The target is bacterial phosphopantetheine adenylyltransferase.

Target sequence: MRCAVYPGSFDPVTFGHLDIIQRASKLADRIVVGIAAHSGKTPLFTVAERIDLLNEVLKETPLPGKCEVVVEGFDTLLIHFMNKHKAQMVIRGVRQYSDFEYEAQMSALNAKLSNRDIETVFLAANPEYQSIASRFIKQVAQLGGDVSPFVPPQIVAALNKKA

Starting minibinder: SDDFDYDSEEGFSEDFKLFIELAKALKDEDKDKIKELMKKMGLNVTEDIVELMIRIFKKEAEEEYEEGLEGGYILFNMLNGVDN

Here is the predicted structure of the unmutated complex.
Amino acid sequence: MRCAVYPGSFDPVTFGHLDIIQRASKLADRIVVGIAAHSGKTPLFTVAERIDLLNEVLKETPLPGKCEVVVEGFDTLLIHFMNKHKAQMVIRGVRQYSDFEYEAQMSALNAKLSNRDIETVFLAANPEYQSIASRFIKQVAQLGGDVSPFVPPQIVAALNKKA
Amino acid sequence: SDDFDYDSEEGFSEDFKLFIELAKALKDEDKDKIKELMKKMGLNVTEDIVELMIRIFKKEAEEEYEEGLEGGYILFNMLNGVDN
Repeated sequence: MRCAVYPGSFDPVTFGHLDIIQRASKLADRIVVGIAAHSGKTPLFTVAERIDLLNEVLKETPLPGKCEVVVEGFDTLLIHFMNKHKAQMVIRGVRQYSDFEYEAQMSALNAKLSNRDIETVFLAANPEYQSIASRFIKQVAQLGGDVSPFVPPQIVAALNKKA
Repeated sequence: SDDFDYDSEEGFSEDFKLFIELAKALKDEDKDKIKELMKKMGLNVTEDIVELMIRIFKKEAEEEYEEGLEGGYILFNMLNGVDN
């Protein structure tokens, strides 16, 4: 069984994240979506809320492969979280070329730290989703903007409740 | 512990406290302390890894930040591939 970890803040999950999950489902038998517990000082949603929201969204997200997707929070090193789940791959979305140099350096570091037991798989963002970042979505929602082009309806509802 | 409540206001896990200490050691370029803290995190690192970590962290923390907790968040996101 091939298991992958997809780490992120998911505060909140966006269509860009879902696109990556759907495409990664063709690469692995199991994906652990890792909710980063310490991605920022003032998260909009708690880890528990992000887990619940992502599970709600995933119920209505078709997967092209026969892949189990599970959601779990973590506050450890990524390599320890991957070892906990016996994951061999970490999935990273890349939105812009300028991000790739940094991501390649982090991939090399994680490979060295894991004695090369972990591979980083980069998935380039589809152009449709390259401008979507959770921080931007939060700012748009705060200003009363319509975020429905960027996030699923469950997330729109959750953002409106926080407003 | 596996039962730690990530959403609790009572404090940080032992692992995240290590990220805070490690961020300070990286800012100070204290190679011996970096190796010590990485070993507490279960990792034996070579000199070239330590130098790579210092270089990347100082570039990421180049912007203004308050010492301590802010460094911990920066380092956590850096090492765990987390961005927004």

All structures and outcomes described here came from computation, and none was measured in an experiment.

The first mutant, Asp7→Gln with Asp48→Leu, performed on a par with the starting design in silico, so the start remained the current lead. Asp7 had touched target Thr46 and hydrogen-bonded to the backbone of Val47, while Asp48 had formed a salt bridge with target Lys112. Neither replacement held a steady contact, suggesting that these links were dispensable or offset by binder Asn44 engaging target Lys112 and Leu113.

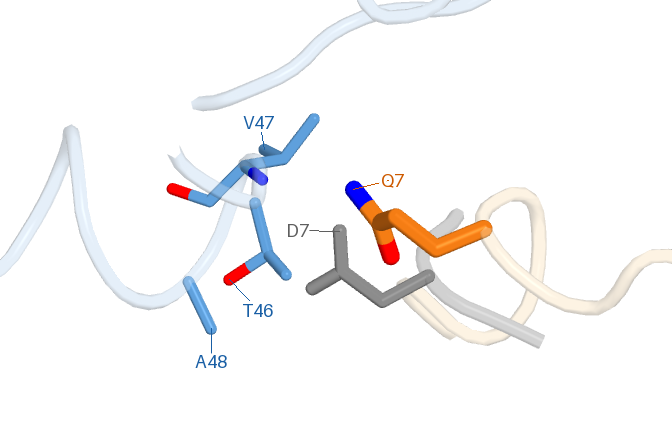
Asp7→Gln near target Thr46, Val47 and Ala48, with the old side chain gray, the new one orange and target residues blue. Each close-up shows one of several predicted models, with close polar atoms joined by dashes; some don't hold up in repeat predictions, and the text doesn't count them.

Combining Asp48→Gly, Glu70→Asp and Asn80→His also made no real difference, and the swaps were dropped. The salt bridges to target Lys112 and Lys41 both disappeared. His80 preserved the asparagine's packing against target Phe74, Leu77 and Leu78 and its hydrogen bonds to the target backbone, so this site seemed to accept either polar side chain.

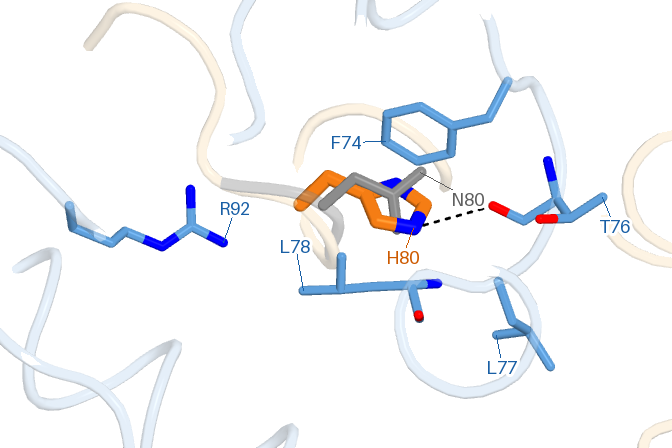
Asn80→His with target Phe74, Thr76, Leu77, Leu78 and Arg92.

With Phe12→Met, Asn77→Glu and Leu79→Asn, the design underperformed in silico and its pose shifted. Position 12 left target His38, position 77 lost its hydrogen bond to the backbone of Ser39, and position 79 traded Leu77 for Tyr102. Any of these could have been responsible.

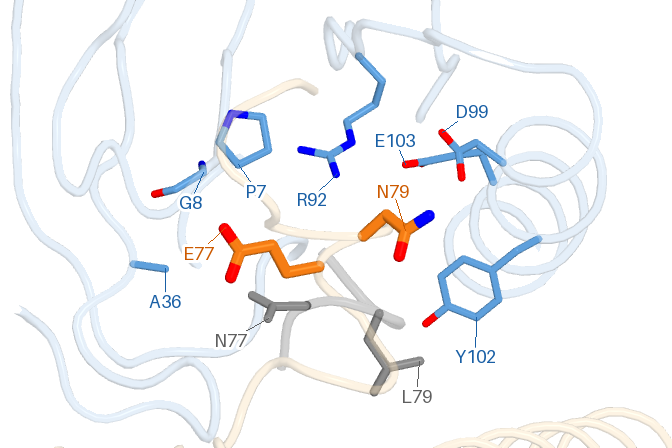
Asn77→Glu and Leu79→Asn near target Ala36, Arg92 and Tyr102, with the old binder laid onto the new pose.

Phe12→Tyr plus Phe16→Glu underperformed as well. Both phenylalanines had rested against target His38, and exchanging one ring for a charged group may have disrupted that packing. No reliable pose emerged, so the new contacts were unknown.

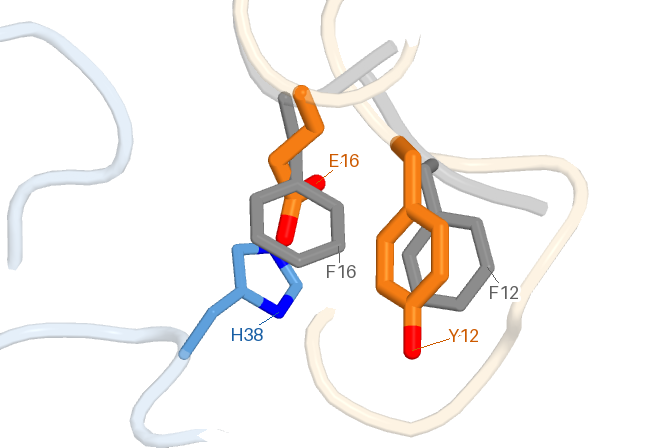
Phe16→Glu and Phe12→Tyr beside target His38.

The mutant carrying Leu52→Phe and Tyr73→Arg outperformed the start by a wide margin in silico and became the current lead. In the third helix, Phe52 kept the contact with target Leu109 while offering a larger hydrophobic face. In the fourth, Arg73 lay along the target loop from His38 to Lys41, adding Ser39 to the tyrosine's partners. A long, flexible side chain may follow that loop more closely, although the two swaps could not be credited separately.

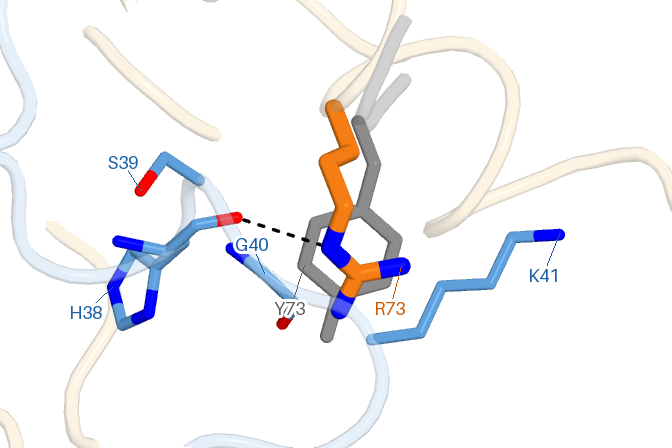
Tyr73→Arg along target His38, Ser39, Gly40 and Lys41.

Met38→Gly, Arg73→Gln and Phe76→Leu together underperformed the current lead heavily. Gln73 hydrogen-bonded to the target loop's backbone but packed only on Gly40. Leu76 touched His38 in place of the phenylalanine's Ala36, Phe74 and Asp75. Met38 had only grazed the target, but glycine could have destabilized the binder's second helix.

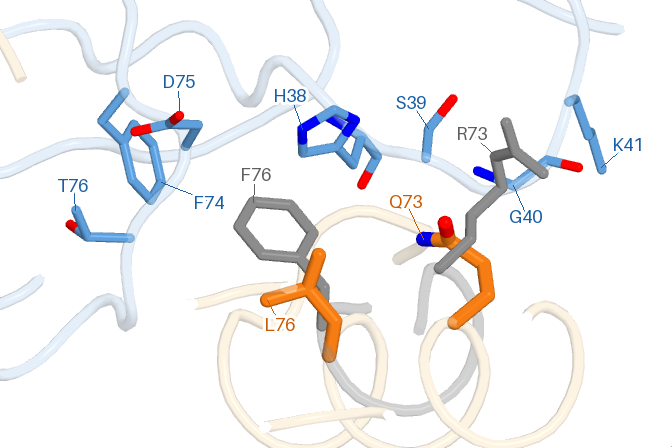
Arg73→Gln and Phe76→Leu near target His38 to Lys41 and Phe74 to Thr76.

Asn44→Asp, Ile49→Ala and Glu70→Arg produced a large drop in silico, along with a shifted pose. Asp44 bonded to target Asn115 instead of the backbone at Lys112 and Leu113, plausibly because aspartate lacks asparagine's side-chain hydrogen-bond donor. The small Ala49 hardly reached Lys112. Arg70 lost touch with target Lys41, whose positive charge would be expected to repel it.

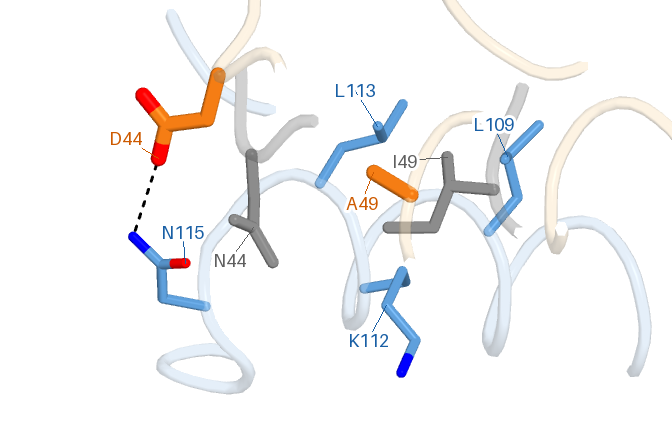
Asn44→Asp and Ile49→Ala with target Leu109, Lys112, Leu113 and Asn115.

In the first helix, Asp15→Asn with Phe16→Tyr greatly underperformed the current lead. Asp15 had packed on target Thr76 and hydrogen-bonded to His80. The pose moved, taking Asn15 over to target His38 and leaving Tyr16 without a steady partner.

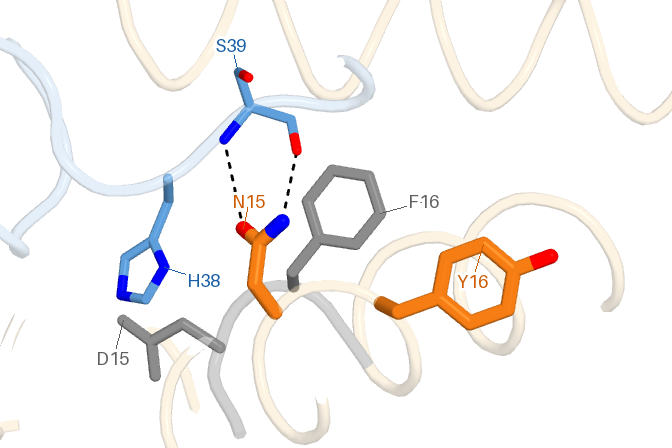
Asp15→Asn and Phe16→Tyr near target His38 and Ser39, with the old binder laid onto the new pose.

Pairing Asp15→Asn with Asp83→Pro likewise underperformed by a long way. Asn15 again gave up target Thr76 and His80, only brushing His38 and Asp75. Position 83 made marginal contacts both before and after, so suspicion fell on the loss of the carboxylate at 15.

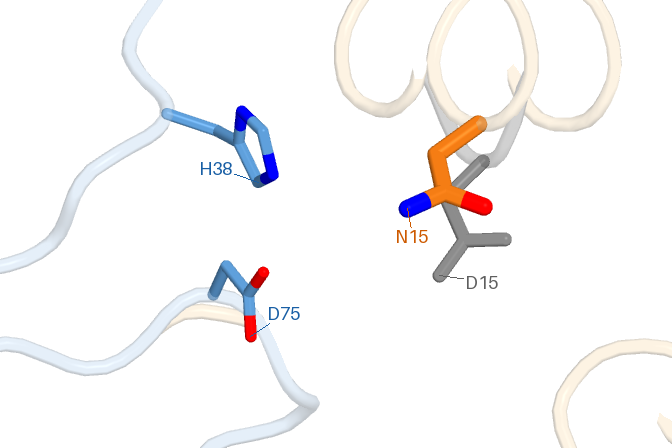
Asp15→Asn near target His38 and Asp75, with the old binder laid onto the new pose.

Met41→Leu, Gly81→Gln and Asp83→Pro outperformed the current lead in silico, and all three were carried forward. Leu41 kept the methionine's contacts with target Leu77 and His80, and Pro83 had no steady partner. The conspicuous change was at 81, in the binder's tail, where glycine had offered only a backbone hydrogen bond to target Arg92. Glutamine retained that bond, packed on Arg92 and Met106, and hydrogen-bonded to Glu103, Ser107 and Asn110. Its amide, both donor and acceptor, was the likeliest source of the gain, though it was not tested alone.

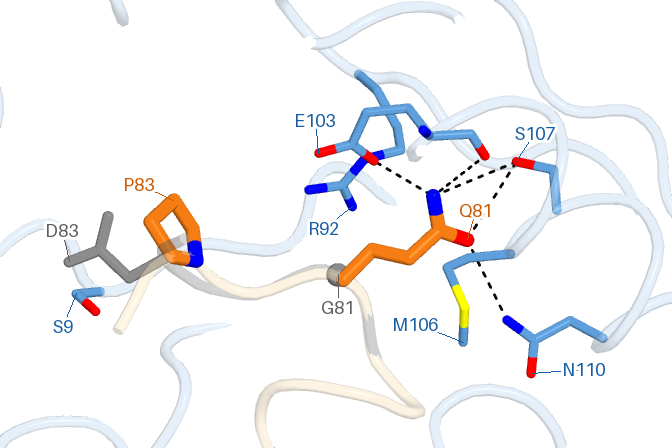
Gly81→Gln and Asp83→Pro with target Ser9, Arg92, Glu103, Met106, Ser107 and Asn110.

The Phe19→Met, Ile56→Leu mutant outperformed that design in turn and took over as the current lead. Met19 covered target Thr76 and Leu77 as the ring had, while position 56 moved from Met106 to Tyr102 and Gln105. Binder Asp15 added packing on target His80, and binder Arg73 gained a hydrogen bond to the backbone of target Ser39. These reshaped hydrophobic side chains may have let the helices settle more snugly.

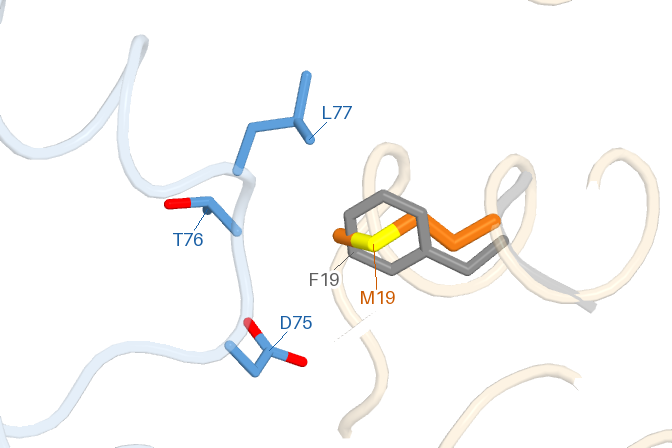
Phe19→Met beside target Asp75, Thr76 and Leu77.

Asp15→Asn, this time with Asn84→Asp, underperformed in silico. Asn15 stayed on target Thr76 but exchanged its hydrogen bonds with His80 and the Leu77 backbone for one to the Asp75 backbone. Position 84 stayed peripheral. Asparagine at 15 had now lost His80 with three different companion swaps, supporting a preference for a negative charge beside that histidine.

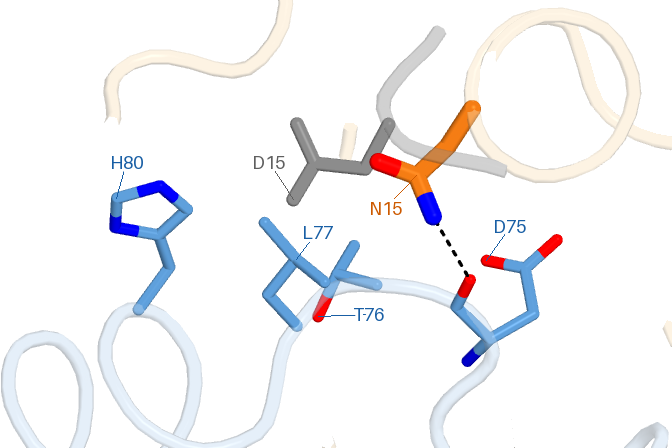
Asp15→Asn with target Asp75, Thr76, Leu77 and His80.

Tyr6→Trp with Gln81→Leu fell far short of the current lead. Trp6 kept the tyrosine's partners and added target Gly73 and Phe74. Leu81 packed among target Leu78, Val90, Arg92 and Met106, but could not make the glutamine's hydrogen bonds, which in the current lead went to Asn110 and Thr120. Filling this partly polar pocket with hydrocarbon was apparently not enough.

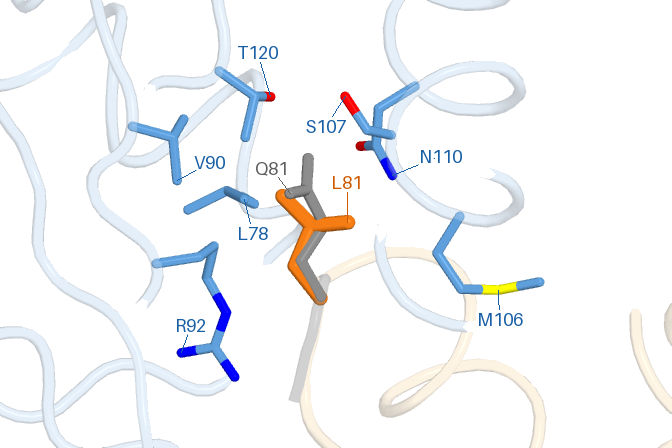
Gln81→Leu among target Leu78, Val90, Arg92, Met106, Ser107, Asn110 and Thr120.

Phe12→Ile and Met78→Gln underperformed sharply in silico. Ile12 lost the ring's contact with target His38, as methionine had earlier. Gln78 packed on target Met106, which Met78 had only skimmed, but it brought a polar group next to a hydrophobic patch. Either change may have been costly.

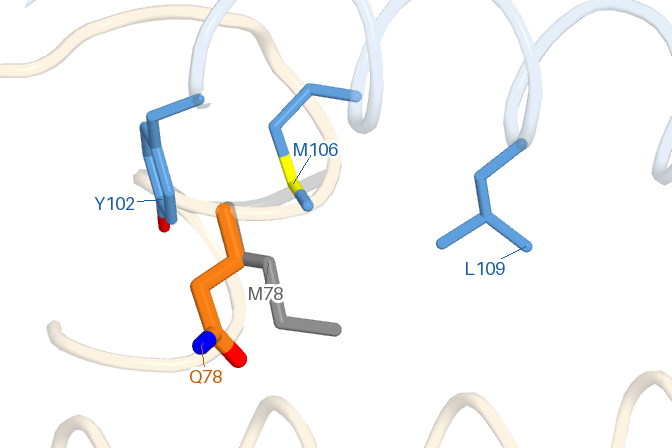
Met78→Gln near target Tyr102, Met106 and Leu109.

Phe4→Asp with Phe16→Tyr came out roughly level with the current lead and was not adopted. Phe4 had scarcely touched target Asp75, and Asp4 made no steady contact. Tyr16 packed on target His38 just as phenylalanine had, suggesting that either ring could serve and that the earlier drop with Tyr16 owed more to Asn15.

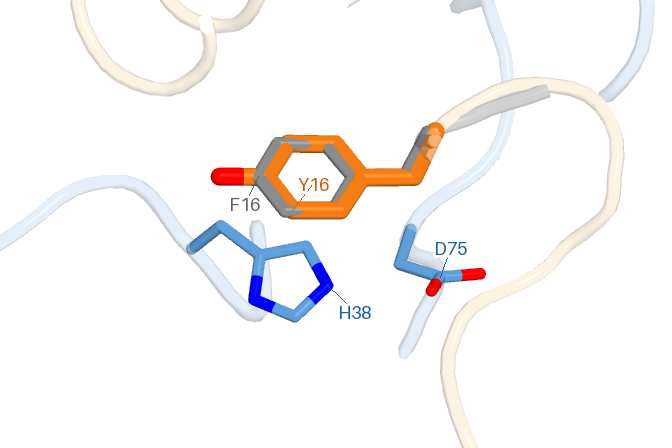
Phe16→Tyr beside target His38 and Asp75.

The Leu41→Ser, Gln81→Thr mutant underperformed severely and yielded no trustworthy pose. Serine offered little to replace leucine's hydrophobic contact with target Leu77, and threonine was probably too short to reach Asn110 and Thr120. Without a dependable structure, both explanations remained tentative.

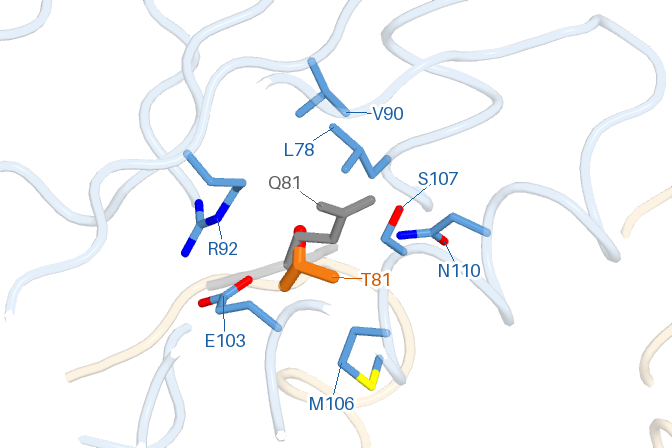
Gln81→Thr near target Leu78, Arg92, Met106, Ser107 and Asn110.

Leu56→Ala with Asn77→Phe underperformed the current lead in silico. Ala56 lost contact with target Tyr102 and Gln105. Phe77 packed on Tyr102 but gave up the hydrogen bond to the Ser39 backbone, and binder Arg73 also lost Ser39. The new aromatic contact seemingly did not make up for these losses.

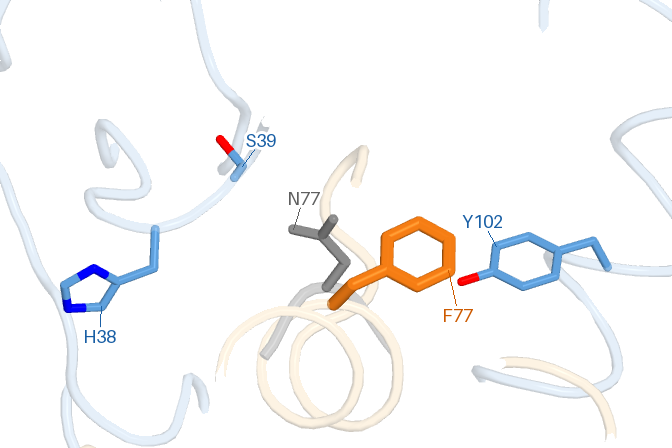
Asn77→Phe with target His38, Ser39 and Tyr102.

The best design overall carried Phe19→Met, Met41→Leu, Leu52→Phe, Ile56→Leu, Tyr73→Arg, Gly81→Gln and Asp83→Pro. It far outperformed the start in silico, with a confidently predicted interface.

Final sequence: SDDFDYDSEEGFSEDFKLMIELAKALKDEDKDKIKELMKKLGLNVTEDIVEFMIRLFKKEAEEEYEEGLEGGRILFNMLNQVPN

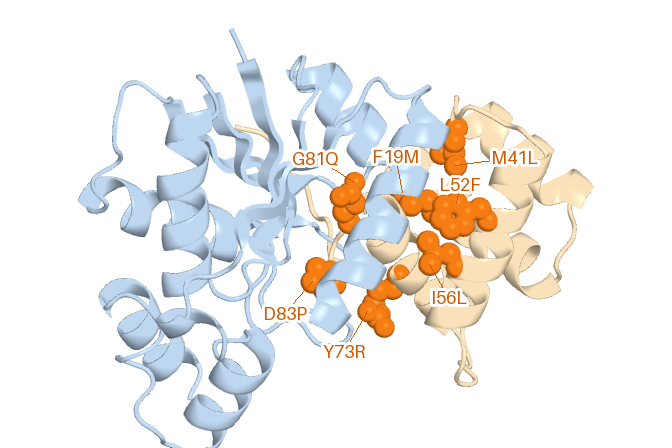
The final complex, with the target pale blue, the binder pale orange and side chains that differ from the start as orange spheres.

Although every swap was tested alongside others, the predictions favored a consistent pattern. Binder Phe52, Leu56 and Ile49 supplied sizeable hydrophobic side chains along the target helix from Tyr102 to Lys112, while Met19, Leu41 and Leu79 covered target Leu77. Target His38 suited aromatic rings at binder positions 12, 16 and 76. The favored polar residues were Asp15 beside target His80, Asn44 against the backbone at Lys112 and Leu113, Arg73 and Asn77 at Ser39, and Gln81 reaching Asn110 and Thr120.

Binder positions 4, 7 and 48 appeared tolerant, and 80 accepted asparagine or histidine. The predictions argued against neutralizing Asp15, putting a short or purely hydrophobic side chain in place of Gln81, replacing Phe12 or Asn77, placing a positive charge at 70, or trimming the hydrophobic residues at 41, 49, 56 and 76.